The target is an acyl carrier protein from Myxococcota.

Target sequence: MTREEFQANIIQYLATQASLPEGWSCGPKENLFDLGVLESFDLPRLVAHIERMLDRRADLKSRRSEVFFTLDTMYEAFVGASKEGSCAP

Starting minibinder: EERRARERIRELLRRRRLRSEREEEAVFREIAEFRPDDVAFFIEVIIEDKLKRIRRVRDADDRARYRKRLRRILWFILRFLRRLRRRQ

Predicted complex (target, then binder):
């Protein structure tokens, strides 16, 4: 799954869960908690969604909350870890 | 115009900050479905978030409501931690 596919999926998920206006989006480095789109009580469902999307367990044991701060950190944590030796831009 | 869109979004999200007790319980039920090692992550993040909020709340009545909700969360955490200890 590409970075763009993953992040678009998360954007659509967040917009749906929060009933945000159609066309809402955010940059990959914007802090989702600062924007108010995401808060701590949203995380279990978000992780369950990610596990379903990737068809695998998320493994949060060694993770920090910063994993969920931005679309980039989420991609790196849940997709990038399985794609070692990433293709550079 | 972008500022007005951000204001609308912040207002919508502000209403979500006033989750009912029922909504909070549902989240804890979902947390319980995760593996115990992952549960600790969710609990830590929730506690940190609630502590941040309570420090920012200046109104005494609102602060008392947040403390009551945090106490309920702590009771859930204590029950869950007892189960984790038994897995050793």
């Amino acid at each position: 799954m590409t970075r763009e596919e993953f992040q678009a999926n998360i954007i659509q998920y967040l917009a749906t869960q929060a009933s945000l206006p159609e066309g809402w989006s955010c940059g990959p480095k914007e802090n989702l908690f600062d924007l108010g789109v995401l808060e701590s009580f949203d995380l279990p469902r978000l992780v369950a969604h990610i596990e379903r999307m990737l068809d695998r367990r998320a493994d949060l044991k060694s993770r920090r909350s910063e994993v969920f701060f931005t679309l980039d950190t989420m991609y790196e944590a849940f997709v990038g870890a399985s794609k070692e030796g990433s293709c550079a831009p | 115009e972008e500022r007005r869109a951000r204001e609308r979004i912040r207002e919508l999200l502000r209403r979500r900050r006033l989750r009912s007790e029922r909504e909070e319980e549902a989240v804890f039920r979902e947390i319980a479905e995760f593996r115990p090692d992952d549960v600790a992550f969710f609990i830590e993040v929730i506690i940190e978030d609630k502590l941040k909020r309570i420090r920012r709340v200046r109104d005494a009545d609102d602060r008392a409501r947040y403390r009551k909700r945090l106490r309920r969360i702590l009771w859930f955490i204590l029950r869950f931690l007892r189960r984790l200890r038994r897995r050793q």

Every structure and outcome here is a computer prediction, not a laboratory measurement.

The first mutant combines D38N and R53K. The binder's D38 hydrogen-bonds to the backbone of target L60 near the like-charged D59, while its R53 forms a salt bridge with target E39. Computed binding stays about level, so the starting design remains the running best. N38 adds a hydrogen bond to the backbone of target A58, but salt bridges to target E39 and K61 disappear, perhaps cancelling the gain.

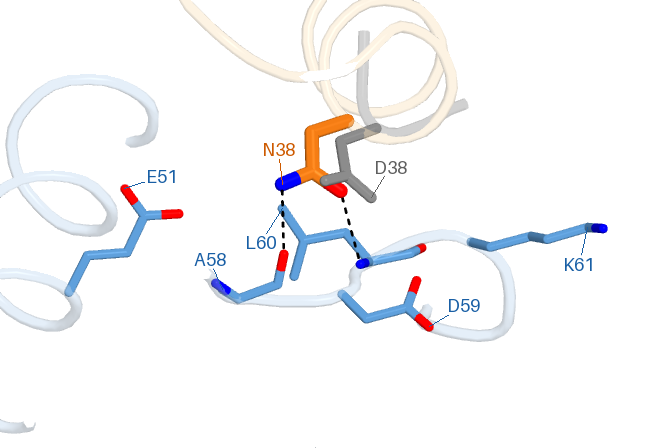
D38N, with the old side chain gray, the new one orange, and target A58, D59, L60 and K61 blue. Each close-up shows one of several predicted models, with close polar atoms joined by dashes; a bond that most other predictions lack is treated as absent in the text.

Next come F42Y and E48R. The binder's F42 lies against target L43, P44, V47 and L60, and its E48 grazes target S65. Computed binding goes down. R48 gains polar contacts with target S65 and E66, but Y42 loses target V47. A hydroxyl may suit this hydrophobic patch poorly.

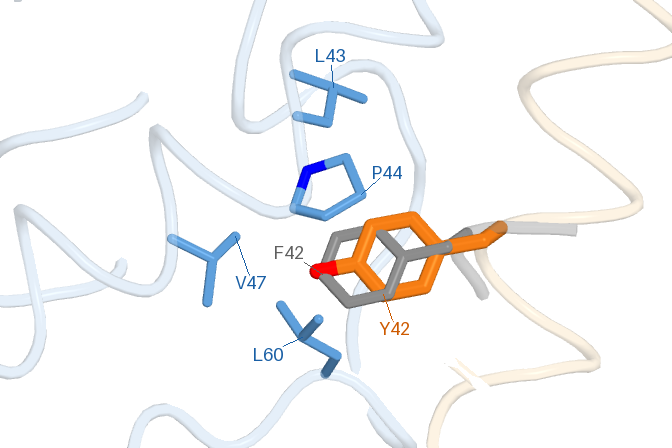
F42Y beside target L43, P44, V47 and L60.

R35L and D38G alter a binder arginine beside the like-charged target R57 and the aspartate bonded to target L60. Computed binding falls sharply, with no reliable placement of the binder. Glycine cannot supply a side-chain hydrogen bond and may loosen the helix, though either replacement could be responsible.

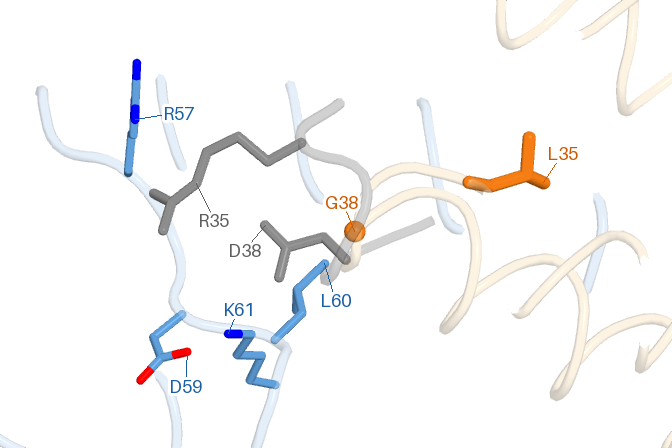
D38G and R35L near target R57, D59, L60 and K61.

In the mutant with E24P and I31Q, the original residues rest on target F41 and P44, respectively. Computed binding drops. P24 keeps its contact, but Q31 leaves target P44, and binder R19 loses its salt bridge to target E39. Both a proline within a helix and a polar group at a hydrophobic contact are plausible costs.

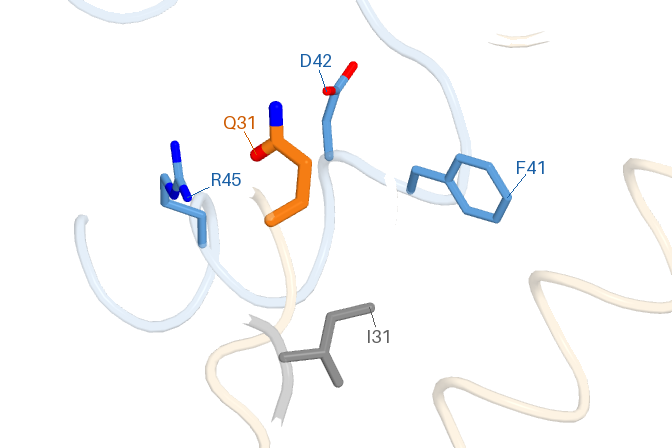
I31Q near target F41, D42 and R45, with the old binder overlaid on the new pose.

I31G and F42Y change two binder residues that both touch target P44. Down goes computed binding. Y42 keeps all the phenylalanine's partners this time, while G31 only brushes the target. Together with the glutamine mutant, this suggests that position 31 needs hydrophobic bulk, although neither replacement is tested alone.

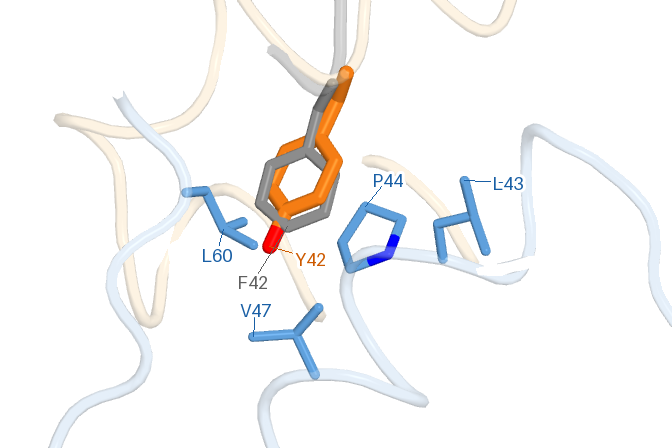
F42Y against target L43, P44, V47 and L60.

E24K and D49R replace two binder acids: E24 touches target F41, and D49 hydrogen-bonds to target S40 close to E39. Computed binding goes up, making this the running best. K24 still touches target F41, and R49 lies against target F33 and S40. Removing negative charge near target E39 probably helps, even though binder R53 loses its salt bridge there. The credit belongs to the pair.

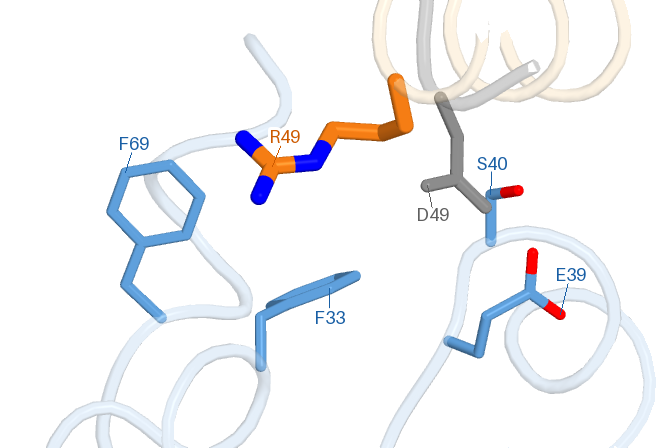
D49R among target F33, E39, S40 and F69.

On this background, V27M and R35Q change the binder's contacts with target F41 and R57, respectively. The result is a steep drop in computed binding, and no dependable pose. Methionine may be too long for the valine's space, or the loop may need its arginine.

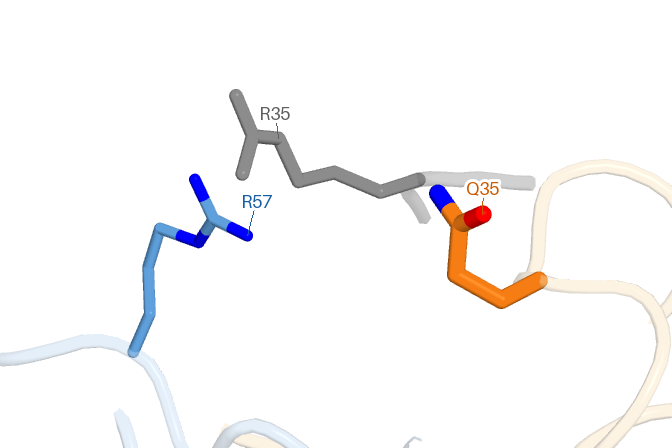
R35Q near target R57, overlaid on the earlier design's pose.

R16K and I73V are conservative replacements of binder residues touching target A18 and F41, respectively. Computed binding goes far down, and the binder's position becomes uncertain. Valine may fall short of the target's ring, while lysine lacks arginine's broad, flat end group.

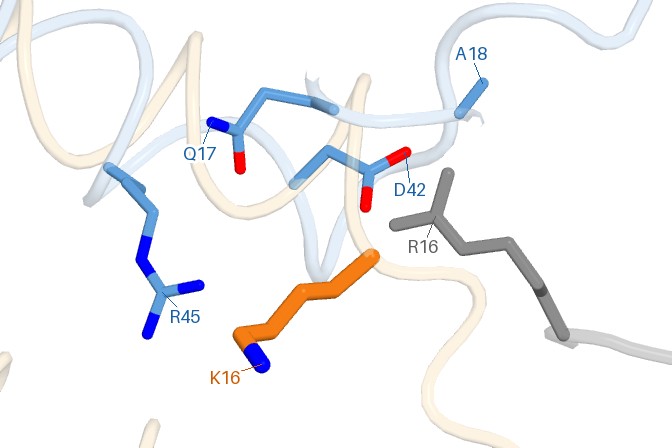
R16K near target A18, D42 and R45, overlaid on the earlier design's pose.

D38N returns, now with R83D. The binder's D38 bonds to target L60 near the acids E51 and D59, and its R83 has no lasting target contact. Computed binding rises, and both replacements join the running best. N38 hydrogen-bonds to the backbones of target A58 and L60, while D83 stays off the interface. A neutral amide plausibly keeps the bonding without the repulsion. However, D38N brought no net gain alongside R53K, so its own share is uncertain.

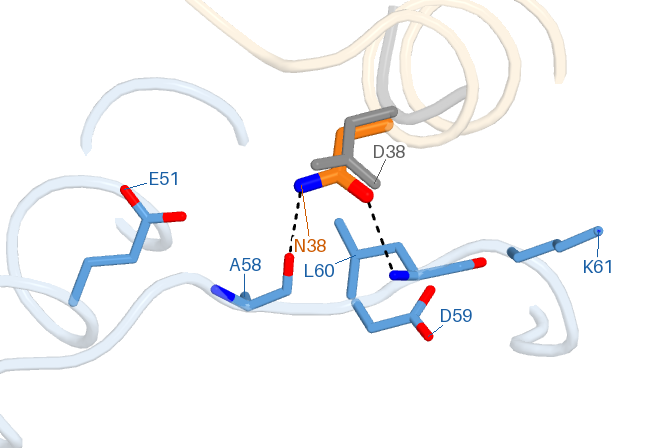
D38N among target E51, A58, D59 and L60.

R19L comes with V27I. Both original residues touch target F41, and the binder's R19 also forms salt bridges with target E39 and D42. Computed binding plunges, leaving no trustworthy pose. Leucine cannot pair with either acid, a likely cost, although the larger residue at 27 may contribute.

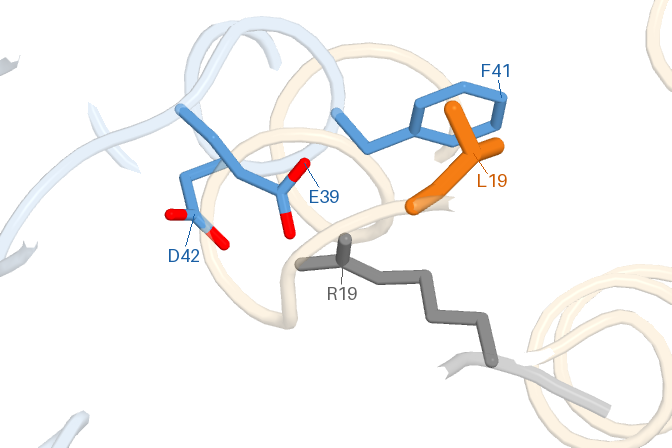
R19L near target E39, F41 and D42, overlaid on the earlier design's pose.

V27I is then paired with F28L, changing two binder neighbors that lean on target F41. There is a large fall in computed binding. Both keep that contact and I27 also reaches target P44, but binder F34 loses target P44 and V47. Reshaped side chains may shift the fit nearby, so keeping a contact is no guarantee.

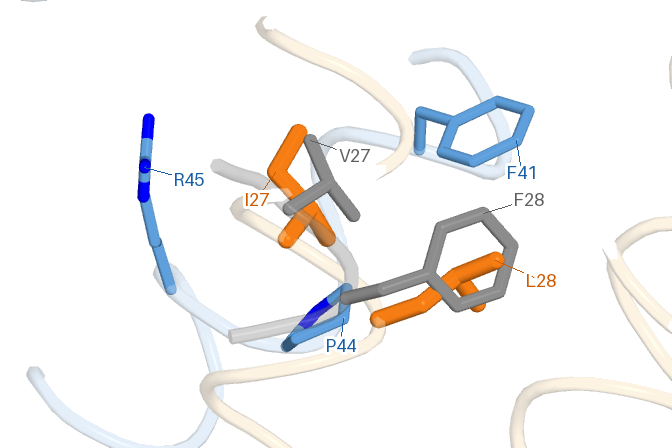
V27I and F28L beside target F41, P44 and R45.

Another mutant carries I9R and R22E. The binder's I9 sits against target L20 and P21, whereas its R22 has no regular partner on the target. Computed binding declines. R9 only skims target D34 and L35, E22 makes no lasting contact, and binder L13 loses target V37. Putting a charge into a hydrophobic contact is the likelier cause.

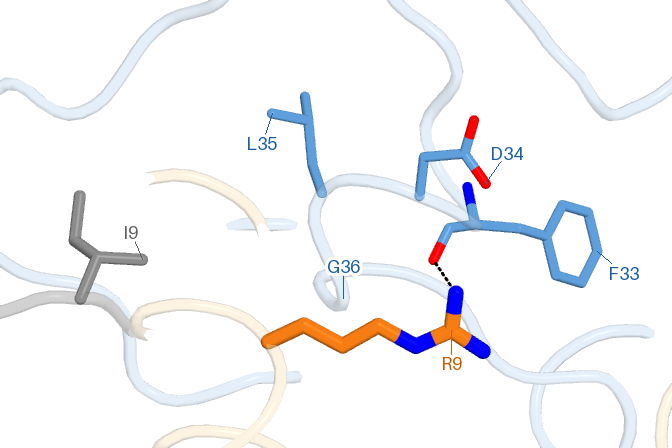
I9R near target D34, L35 and G36, with the old binder overlaid on the new pose.

F41L and I73Y come next. The binder's own F41 nestles among target L60, R63, R64 and F68, while its I73 touches the target's F41. Computed binding goes down steeply, and no clear pose emerges. Leucine may underfill the first site, and tyrosine may crowd the second.

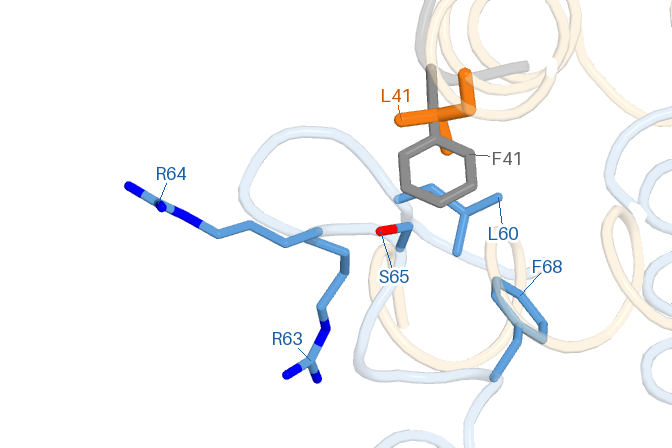
Binder F41L among target L60, R63, R64 and F68, overlaid on the earlier design's pose.

With R35P and I73L, the affected binder residues are an arginine now just brushing target A58 and D59 and the isoleucine on target F41. Computed binding drops heavily, without a reliable pose. Proline may distort the loop, and leucine branches differently from isoleucine. Both positions look sensitive, but neither has been changed alone.

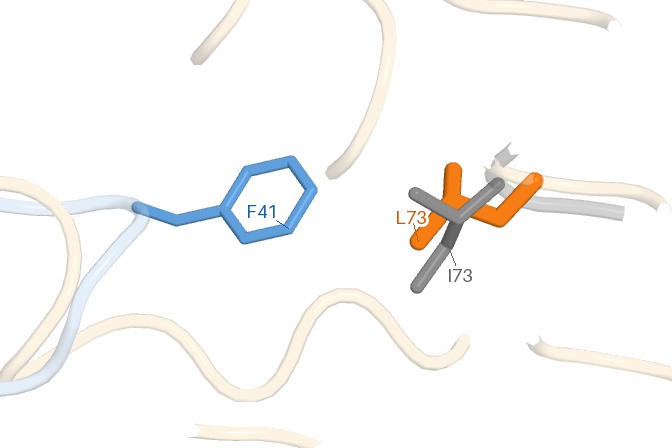
I73L near target F41, overlaid on the earlier design's pose.

R6Y and R17L remove two binder arginines, the first salt-bridged to target E30 and the second grazing target E39. This sends computed binding far down. Y6 finds no lasting partner, L17 lies against target E39, and binder R19 loses its hold on target E39 and F41. Losing positive charge opposite these acids probably hurts.

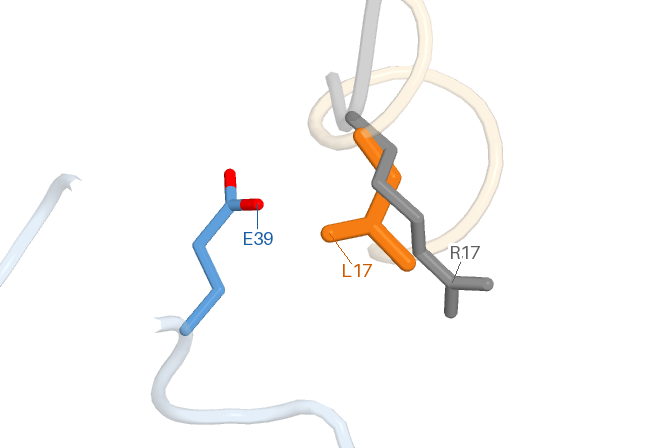
R17L beside target E39.

K68A and R69Y change two residues in the binder's fourth helix, neither in sustained contact with the target. Computed binding goes up, and this mutant becomes the running best. A68 stays off the interface and Y69 just grazes target F41. Elsewhere, binder R35 gains a salt bridge to target D59 and binder E30 settles against target R45. The new side chains' contacts explain little, so the effect may be indirect.

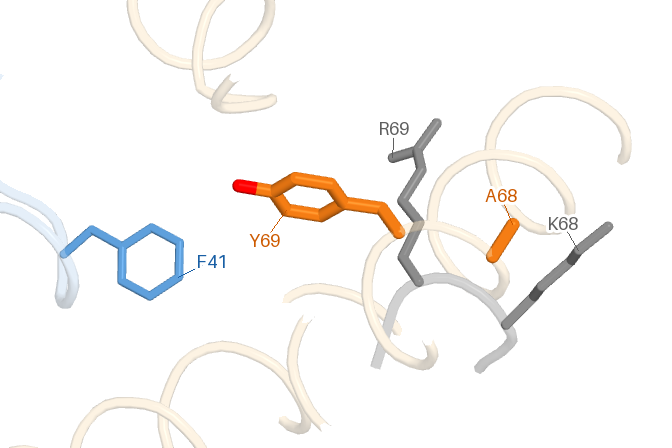
R69Y and K68A, shown with target F41.

The best design overall carries E24K, D38N, D49R, K68A, R69Y and R83D, and its computed binding is far above that of the starting design.

Final sequence: EERRARERIRELLRRRRLRSEREKEAVFREIAEFRPDNVAFFIEVIIERKLKRIRRVRDADDRARYRAYLRRILWFILRFLRDLRRRQ

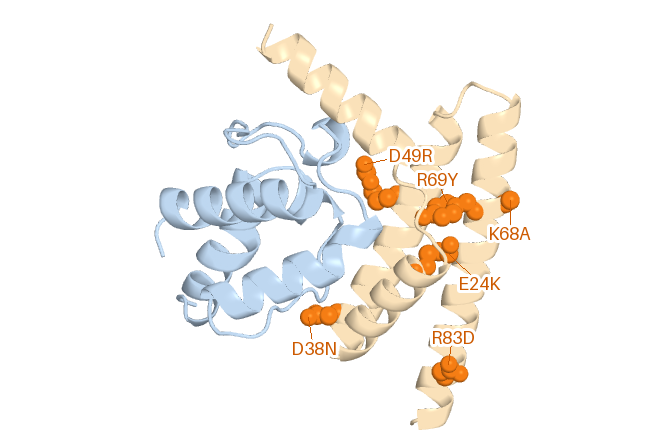
The whole final complex, with the target pale blue, the binder pale orange, and side chains that differ from the start as orange spheres.

For this target, the predictions favor a closely fitted hydrophobic center. Binder V27, I46 and I73 surround target F41, while binder I31, F34 and F42 cover the patch around target P44 and V47. The binder's F41 supplies an aromatic ring beside target L60 and F68, and its I9 and L13 offer hydrophobic contacts to target P21 and V37.

Around that center, they favor positive side chains facing the target's acids: binder R6 at target E30, R19 at target E39 and D42, R35 at target D59, and K50 at target E39. Binder position 49 appears better suited to arginine than aspartate, and position 38 to a neutral amide that can bond to the target's backbone.

The predictions disfavor polar groups at binder positions 9, 31 and 42, glycine at 31 or 38, loss of the arginines at 6, 16, 19 and 35, and even modest reshaping at 27, 28, 41 and 73. Because every mutant changes two residues, these preferences remain inferences, best supported where several mutants agree.